Interviewer: The target is a plasmid stabilization protein from Verrucomicrobiales.

Target sequence: MKSVYSEQFQAELCCVTGRYGLDGKDLSRRFVQAVESASLGVQQDPLRHRVFDGRVRRCLVRGFPYIIYYLVEGDLIYFGALLHSARHPEAYRQYFADL

Starting nanobody, numbered sequentially: QLQLVETGGGLVKPGGSLRLSCVVSGFGFGLLPIAWVRQAPGKELEWVSSIFPSGSKTYYEDSVKGRFTISTDNAKNTLYLQMSSLKPEDTAVYYCARQLSPEGLFDYWGQGTQVTVSS

Modelled complex:
Amino acid sequence: MKSVYSEQFQAELCCVTGRYGLDGKDLSRRFVQAVESASLGVQQDPLRHRVFDGRVRRCLVRGFPYIIYYLVEGDLIYFGALLHSARHPEAYRQYFADL
Amino acid sequence: QLQLVETGGGLVKPGGSLRLSCVVSGFGFGLLPIAWVRQAPGKELEWVSSIFPSGSKTYYEDSVKGRFTISTDNAKNTLYLQMSSLKPEDTAVYYCARQLSPEGLFDYWGQGTQVTVSS
């Protein structure tokens, strides 16, 4: 399986990591590790999480209030969004509109 | 577990060009921006340029804009810094590093490659 991360995903990860870094390097490092662990888990079992909406699946970032939204197309995993769990439940849709 | 290895440094005359490469291995390529950071002799670290691995957003320090171009080859997990119109003040060790925050926090560093601009 090949993983691709959207521009929103990358930008949000960097932004959130920066915000957690204000509270200490350890917190920011733990957040990145949690996102990496979730992404690796999806790569190891891409269909484990049920389809949430249309073709989009989601998984929680363990220990943090963030959700990863992704879809699986052939041998590709597209990580389309990384969003805070308090965002509107449909906020992810705009990041998958062109797919 | 992310590893970064820089190559392509060398000696070049003022006005010359070089292309630096940064090969990234391990899990986590594509998650965060990668930056070029340099350190001139006796000076502090200076951020030069950053790129999101998708290749669509690039950022440059003002003094290198128009002279340096950052790019990626995601099939090879490699970043490049194309340097042109090189000046003696560009002499430095150039590092690639994974950028954790917009403010310049970095978690993984390469070993560096020397660029020397001299007559």
């Amino acid at each position: 399986m090949k993983s691709v991360y959207s521009e929103q995903f990358q930008a949000e990860l960097c932004c959130v990591t920066g915000r957690y870094g204000l509270d200490g390097k350890d917190l920011s490092r733990r957040f990145v590790q949690a996102v990496e662990s979730a992404s690796l888990g999806v790569q190891q079992d891409p269909l484990r999480h049920r389809v949430f909406d249309g073709r989009v699946r989601r998984c929680l970032v363990r220990g943090f209030p963030y959700i990863i939204y992704y879809l699986v197309e052939g041998d590709l995993i597209y990580f389309g969004a990384l969003l805070h769990s308090a965002r509107h439940p449909e906020a992810y849709r705009q990041y998958f509109a062109d797919l | 577990q992310l590893q970064l290895v820089e190559t392509g440094g060398g000696l070049v005359k003022p006005g010359g060009s070089l292309r630096l490469s940064c090969v990234v291995s391990g899990f986590g390529f594509g998650l965060l921006p990668i930056a070029w950071v340099r350190q001139a002799p006796g000076k502090e670290l200076e951020w030069v340029s950053s790129i999101f691995p998708s290749g669509s957003k690039t950022y440059y320090e003002d003094s290198v804009k128009g002279r340096f171009t950052i790019s990626t080859d995601n099939a090879k997990n490699t970043l490049y810094l194309q340097m042109s119109s090189l000046k003696p003040e560009d002499t430095a060790v150039y590092y690639c590093a994974r950028q954790l925050s917009p403010e310049g926090l970095f978690d993984y560093w390469g070993q560096g490659t020397q660029v020397t601009v001299s007559s």

Designer: All structures and binding effects here are predictions drawn from computer models of the interface, not measurements.

Interviewer: The first variant makes two replacements in the binder, Leu31Lys in CDR1 and Lys57Arg in CDR2. What happens?

Designer: Leu31 rests against the target's Tyr5, Phe9, Leu13 and Glu36, while Lys57 only grazes its Glu7. The pair is expected to hurt, so the starting design remains our baseline, the best design so far. No reliable bound arrangement emerges. Putting a charge into a largely hydrophobic patch is the likely cost, though the two replacements aren't separated here.

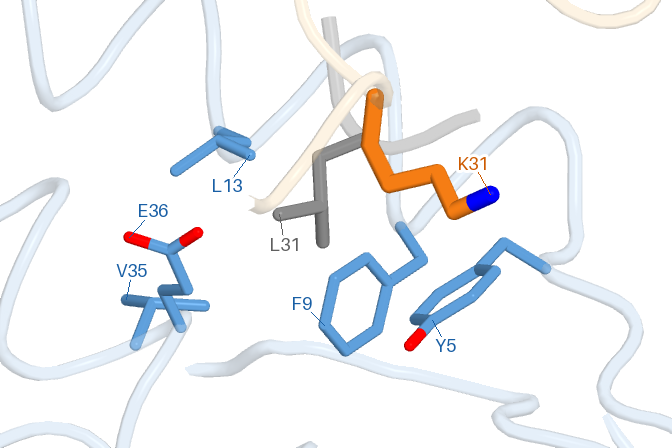
Leu31Lys, with the old side chain in gray, the new one in orange, and target residues Tyr5, Phe9, Leu13, Val35 and Glu36 in blue. The close-ups each come from a single predicted structure, whose polar contacts are dashed; the text follows the consensus of the predictions, so the two can differ.

Interviewer: What about Phe52Trp in CDR2 with Pro102Arg in CDR3?

Designer: Phe52 lies against target Gln10 and Ala11, and Pro102 against target Cys14. Predicted binding is about the same, and the baseline stays. The larger tryptophan also reaches Cys14, which the arginine hardly touches. A gain may offset a loss, or neither may matter much.

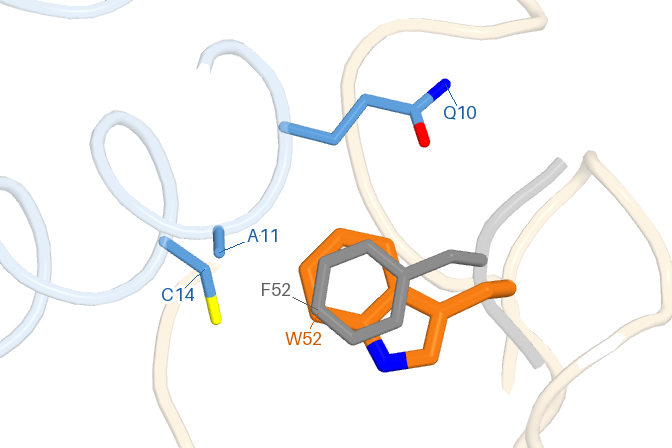
Phe52Trp beside target Gln10, Ala11 and Cys14.

Interviewer: And Ser56Ile in CDR2 with Leu100Val in CDR3?

Designer: Ser56 hydrogen-bonds to target Glu7, and Leu100 skims the target's Cys14, Thr17, Gly18, Ser28 and Val32. This variant is expected to make little difference and isn't kept. Valine settles against Val32, while isoleucine finds no lasting partner. The serine's hydrogen bond seems dispensable, perhaps because water can satisfy the glutamate just as well.

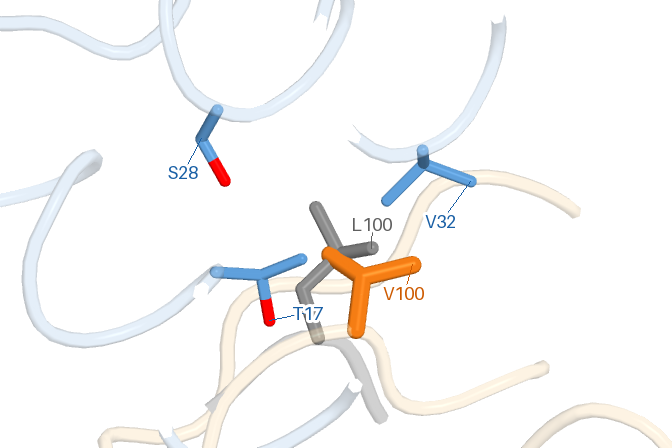
Leu100Val with target Thr17, Ser28 and Val32.

Interviewer: How do the adjacent replacements Phe52Ser and Pro53Thr fare?

Designer: The phenylalanine covers target Gln10 and Ala11, and the proline brushes Gln10. Replacing both is expected to hurt, and the binder can't be placed with confidence. Serine gives up a broad aromatic surface, and losing proline may loosen CDR2. Either could be responsible.

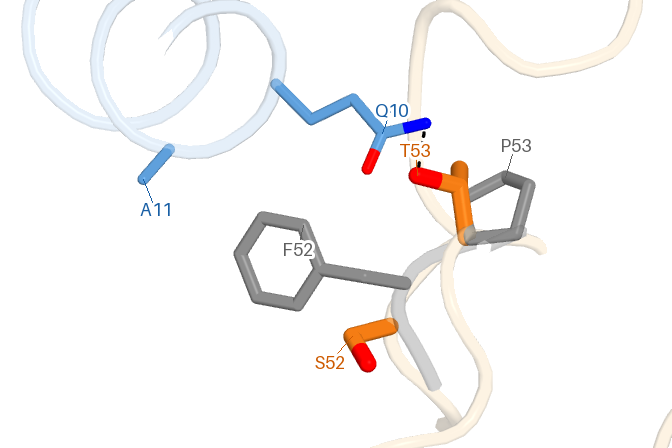
Phe52Ser and Pro53Thr near target Gln10 and Ala11.

Interviewer: What does Leu32Asp in CDR1 do alongside Ser56Arg?

Designer: Leu32 sits among the target's Leu13, Cys14 and Val32, and Ser56 has its bond to target Glu7. The combination is expected to hurt. There is no trustworthy complex to inspect, but aspartate would probably have to shed water in a nonpolar site with no compensating charge. The arginine may contribute too.

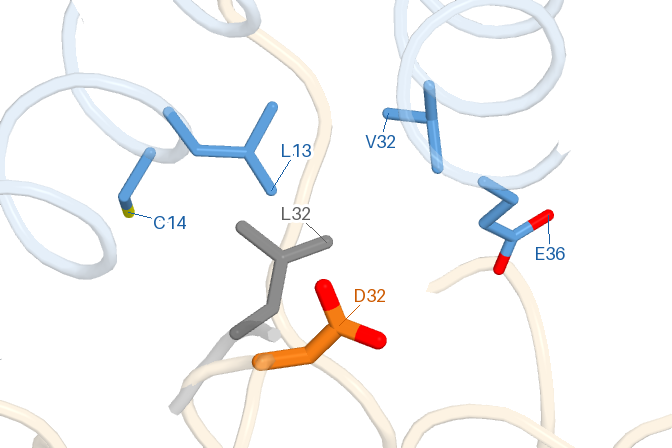
Leu32Asp, overlaid on the earlier design's pose, with target Leu13, Cys14, Val32 and Glu36.

Interviewer: Suppose Phe52Trp is paired with Lys57Gly.

Designer: In the baseline, Phe52 meets target Gln10 and Ala11, and Lys57 just reaches target Glu7. The expected effect is neutral, so neither is adopted. Tryptophan again adds target Cys14, glycine makes no steady contact, and binder Leu105 leaves target Lys25. A larger ring at 52 seems tolerated, with no evident advantage.

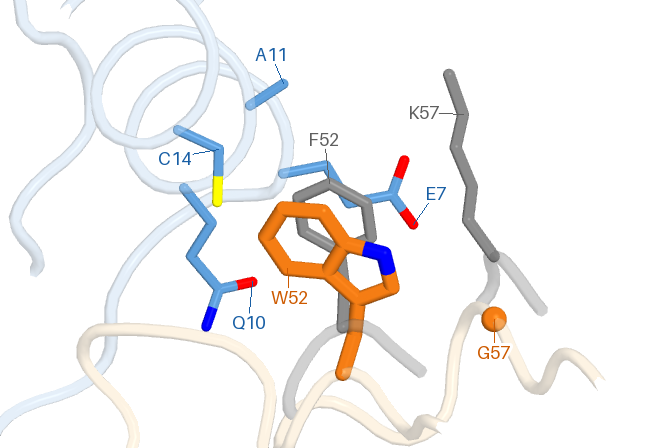
Phe52Trp and Lys57Gly with target Glu7, Gln10, Ala11 and Cys14.

Interviewer: What if CDR2 takes two glycines, Ser54Gly and Lys57Gly?

Designer: Both original residues touch target Glu7 lightly, and Ser54 also grazes target Gln10. Binding is expected to stay roughly level, leaving the baseline in place. Gly54 still brushes Gln10, and Gly57 has no stable contact. In CDR1, Phe27 loses target Leu40, Leu31 loses target Glu36, and the Gly30 backbone loses its hydrogen bond to Gln10. The contacts don't explain why those losses cost so little.

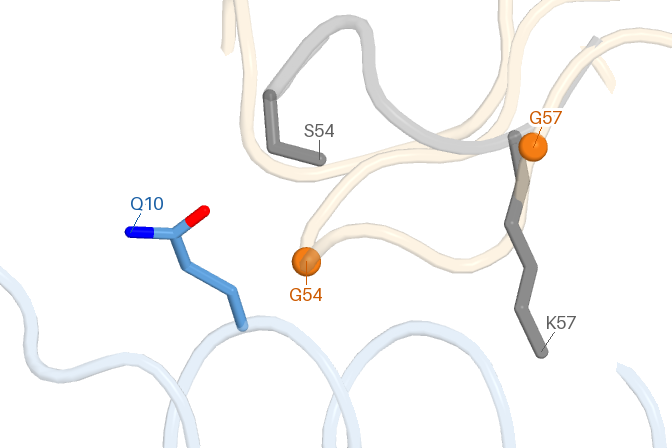
Ser54Gly and Lys57Gly near target Gln10, with the old binder overlaid on the new pose.

Interviewer: And Ser54Gly with Leu105Tyr in CDR3?

Designer: Ser54 has only its faint contacts with target Glu7 and Gln10, while Leu105 leans on target Lys25. No real change is expected, and the starting design is still the baseline. Tyrosine leans on the same lysine, and Gly54 has no consistent partner. Presumably either side chain at 105 can cover the lysine's hydrocarbon stem.

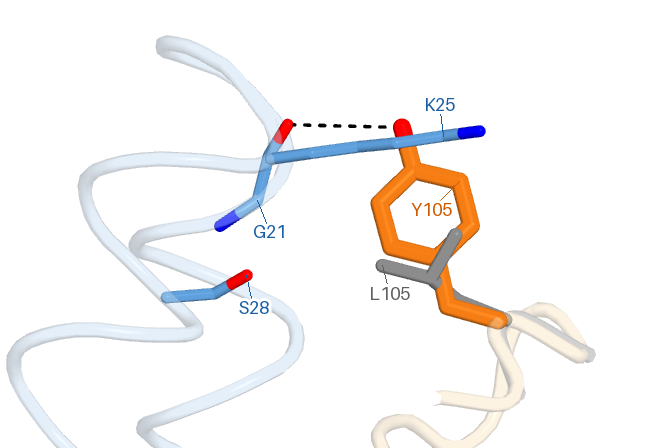
Leu105Tyr beside target Gly21, Lys25 and Ser28.

Interviewer: What comes of Leu32Tyr together with Lys57Arg?

Designer: Leu32 contacts target Leu13, Cys14 and Val32, and Lys57 barely reaches target Glu7. This variant is expected to help greatly, and both replacements enter the baseline. Tyrosine keeps the leucine's partners and extends to target Thr17, packing against it and forming a hydrogen bond. Arginine lies along Glu7 and makes a salt bridge, although binder Leu105 loses target Lys25. Tyrosine plausibly suits a nonpolar helical surface with a hydroxyl at its edge, but this pair alone can't apportion the gain.

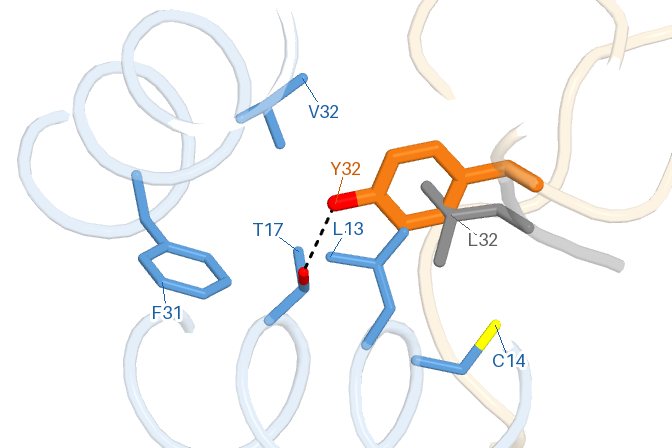
Leu32Tyr among target Leu13, Cys14, Thr17, Phe31 and Val32.

Interviewer: From that baseline, what about Leu31Phe with Asp107Tyr in CDR3?

Designer: Leu31 now fits against target Tyr5, Leu13 and Glu36, and Asp107 scarcely meets target Val32. These replacements are expected to hurt badly, and no convincing binding arrangement appears. Phenylalanine is hydrophobic too, but its rigid ring may not fit where leucine does. Replacing the aspartate could also disturb the base of CDR3.

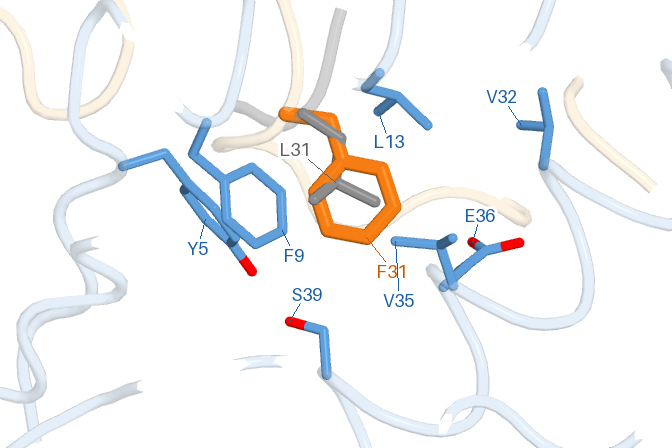
Leu31Phe with target residues including Tyr5, Phe9, Leu13 and Glu36.

Interviewer: What does Tyr32Arg do by itself?

Designer: Tyr32 packs with target Leu13, Cys14, Thr17 and Val32 and hydrogen-bonds to the threonine. Arginine there is expected to hurt severely. Its contacts can't be read with any confidence. It has length and can donate hydrogen bonds, but its charge is probably unwelcome among these mostly nonpolar neighbors.

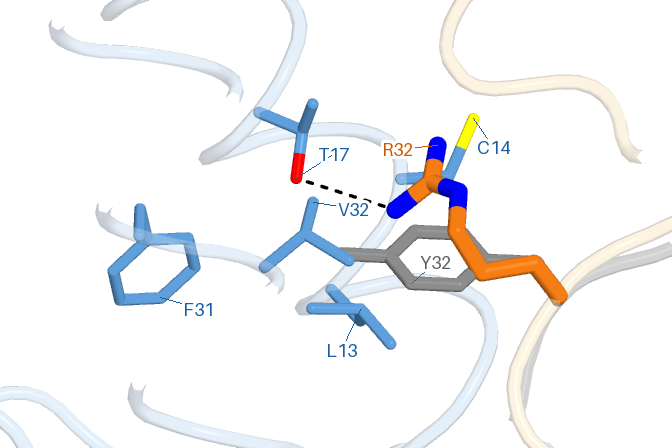
Tyr32Arg among target Leu13, Cys14, Thr17, Phe31 and Val32.

Interviewer: How about Gly30Asp in CDR1 with Pro102Arg?

Designer: Gly30 makes a backbone hydrogen bond to target Gln10, and Pro102 rests on target Cys14. Together the replacements are expected to help, and both are carried forward. Asp30 lies against target Tyr5 in place of that bond, while Arg102 holds no steady contact. The new packing may be the reason, especially as Pro102Arg appears earlier in a neutral pair, but neither replacement is isolated.

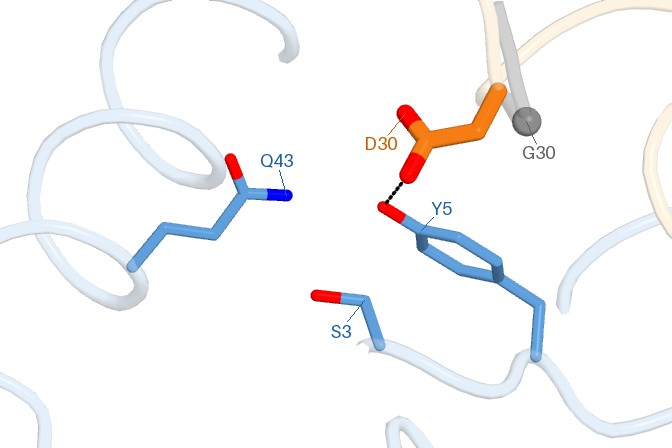
Gly30Asp near target Ser3, Tyr5 and Gln43.

Interviewer: What if Tyr32Leu restores the original residue?

Designer: The tyrosine touches target Leu13, Cys14 and Val32, and both packs against and bonds to target Thr17. Going back is expected to hurt a great deal. Leucine keeps the first three partners but loses Thr17. Binder Leu100 also stops packing against Thr17 and Val32, and new backbone hydrogen bonds, from Leu100 to Thr17 and from binder Asp30 to target Gln10, don't compensate. This isolates the tyrosine's value, which probably lies in its reach and its hydroxyl.

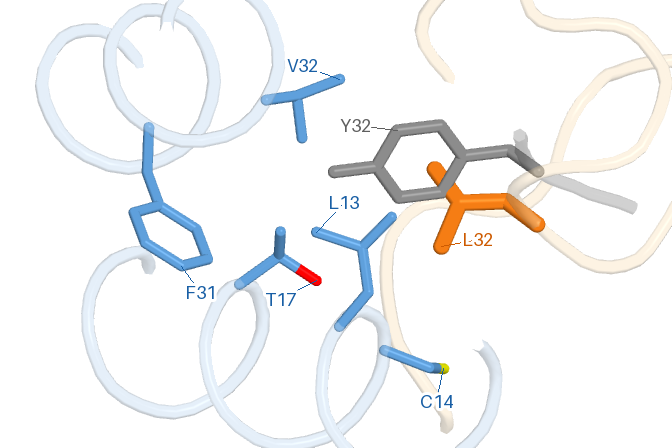
Tyr32Leu with target Leu13, Cys14, Thr17, Phe31 and Val32.

Interviewer: Staying in CDR1, what happens with Phe27Tyr and Leu31Ser?

Designer: Phe27 contacts target Leu40, and Leu31 is surrounded by target Tyr5, Leu13, Val35, Glu36 and Ser39. The variant is expected to hurt sharply, with no dependable placement of the binder. A small, polar serine would likely leave the leucine's site unfilled, though the added hydroxyl at 27 could carry its own cost.

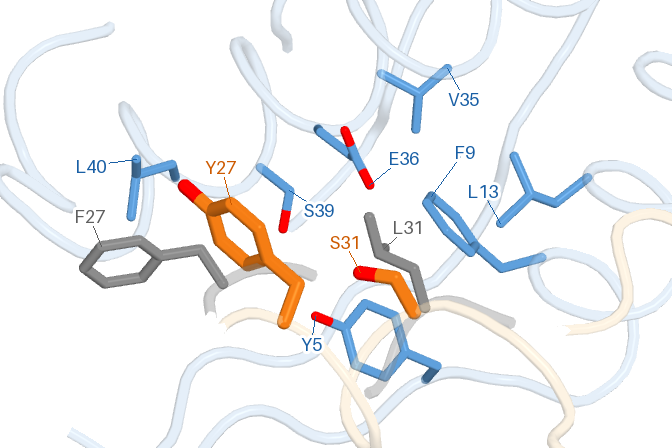
Leu31Ser and Phe27Tyr, overlaid on the earlier design's pose, with target residues including Tyr5, Leu13, Glu36 and Leu40.

Interviewer: And Tyr32Arg combined with Ser54Thr?

Designer: Tyr32 occupies its site on target Leu13, Cys14, Thr17 and Val32, while Ser54 only skims target Gln10. This is expected to hurt heavily, and the bound structure is uncertain. The arginine alone has a similarly large effect, so we learn little about threonine at 54.

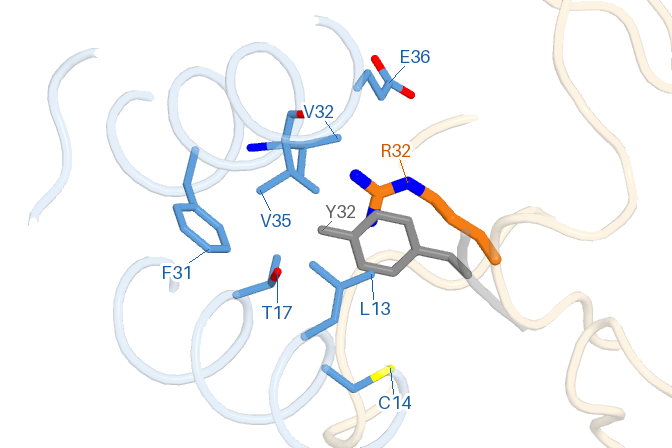
Tyr32Arg, overlaid on the earlier design's pose, with target residues including Leu13, Cys14, Thr17 and Val32.

Interviewer: What about the single CDR1 replacement Gly28Asp?

Designer: Gly28 makes only glancing contact with target Glu36. Even so, aspartate is expected to hurt greatly, and no credible complex results. It might repel the glutamate, crowd the interface, or disfavor a backbone shape that glycine allows. A residue with little contact isn't necessarily free to change.

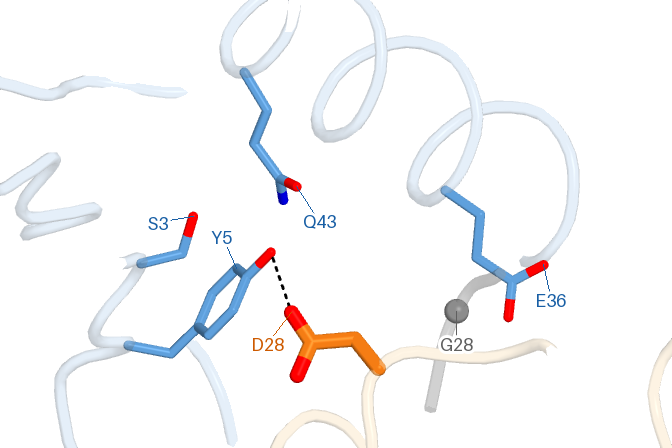
Gly28Asp near target Ser3, Tyr5, Glu36 and Gln43.

Interviewer: And Ser56Gly on its own?

Designer: In this baseline, Ser56 has no persistent contact with the target. The replacement is expected to help, and it joins the baseline. Glycine makes no steady contact either, but binder Ser54 now packs against target Tyr5, hydrogen-bonds to that residue's backbone, and uses its own backbone to bond to target Gln10. The benefit looks indirect, with glycine perhaps letting CDR2 turn so that its neighbor fits more closely.

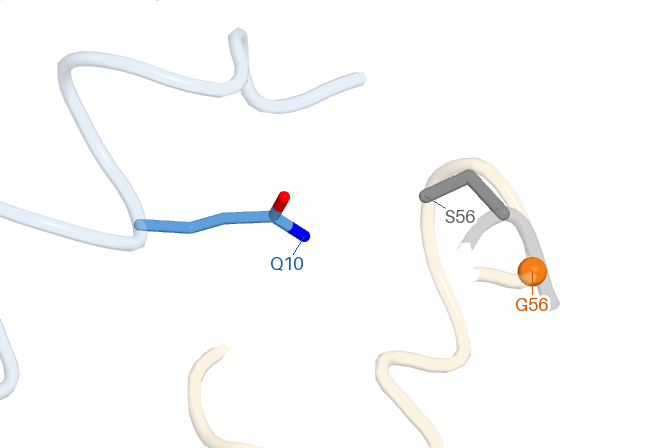
Ser56Gly with target Gln10.

Interviewer: How does Asp30Met fare with Ser101Leu in CDR3?

Designer: Asp30 lies against target Tyr5, and Ser101 lightly touches target Cys14 and Gly18. The pair is expected to hurt badly and is set aside. Without a reliable structure, the cause is open. Leucine may be too bulky so near the helix, or methionine may lose something that aspartate provides beside Tyr5.

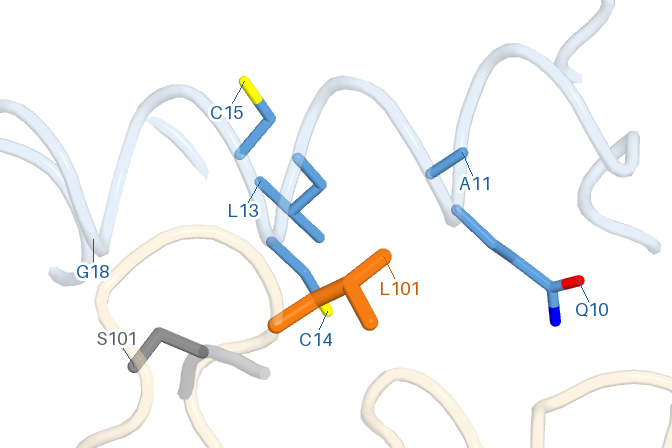
Ser101Leu, overlaid on the earlier design's pose, with target residues including Leu13, Cys14, Cys15 and Gly18.

Interviewer: Which design comes out best overall?

Designer: The one carrying Gly30Asp, Leu32Tyr, Ser56Gly, Lys57Arg and Pro102Arg. It is predicted to bind far better than the start, and its interface is modelled with confidence.

Final sequence: QLQLVETGGGLVKPGGSLRLSCVVSGFGFDLYPIAWVRQAPGKELEWVSSIFPSGGRTYYEDSVKGRFTISTDNAKNTLYLQMSSLKPEDTAVYYCARQLSREGLFDYWGQGTQVTVSS

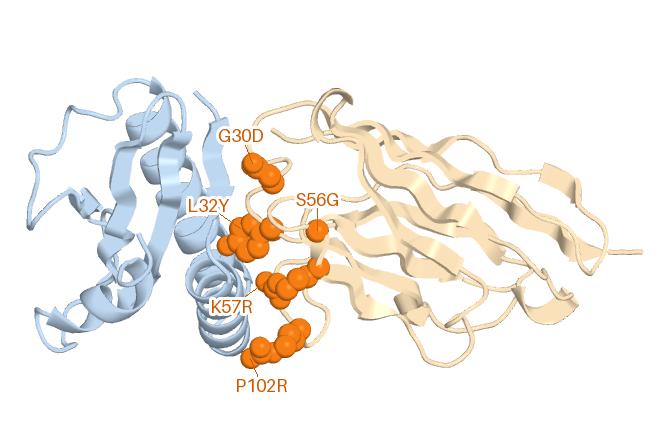
The whole final complex, with the target in pale blue, the binder in pale orange, and side chains that differ from the start as orange spheres.

Interviewer: So what does this target want from a binder?

Designer: The predictions favor a CDR1 that closely fits the nonpolar face of the target's helices. The clearest preference is tyrosine at binder position 32, covering target Leu13 and Val32 and hydrogen-bonding to target Thr17. Leucine at 31 fills the patch around target Tyr5, Leu13 and Val35. Around them, Phe27 lies along the target helix from Glu36 to Gln43, Asp30 meets target Tyr5, and Pro33 meets target Cys14.

In CDR2, they favor an aromatic ring at 52 over target Gln10 and Cys14, arginine at 57 pairing with target Glu7, and glycine at 56, which seems to let Ser54 form its hydrogen bonds. In CDR3, the modelled interface has Arg98 in a salt bridge with target Glu36, though no variant tests it, and Leu100 against target Thr17 and Val32.

The predictions argue against a charge or a return to leucine at binder position 32, and against aspartate at 28. Less certainly, because the replacements come in pairs, they disfavor lysine, serine or phenylalanine at 31, removing the rings at 52 and 53 together, and combining methionine at 30 with leucine at 101.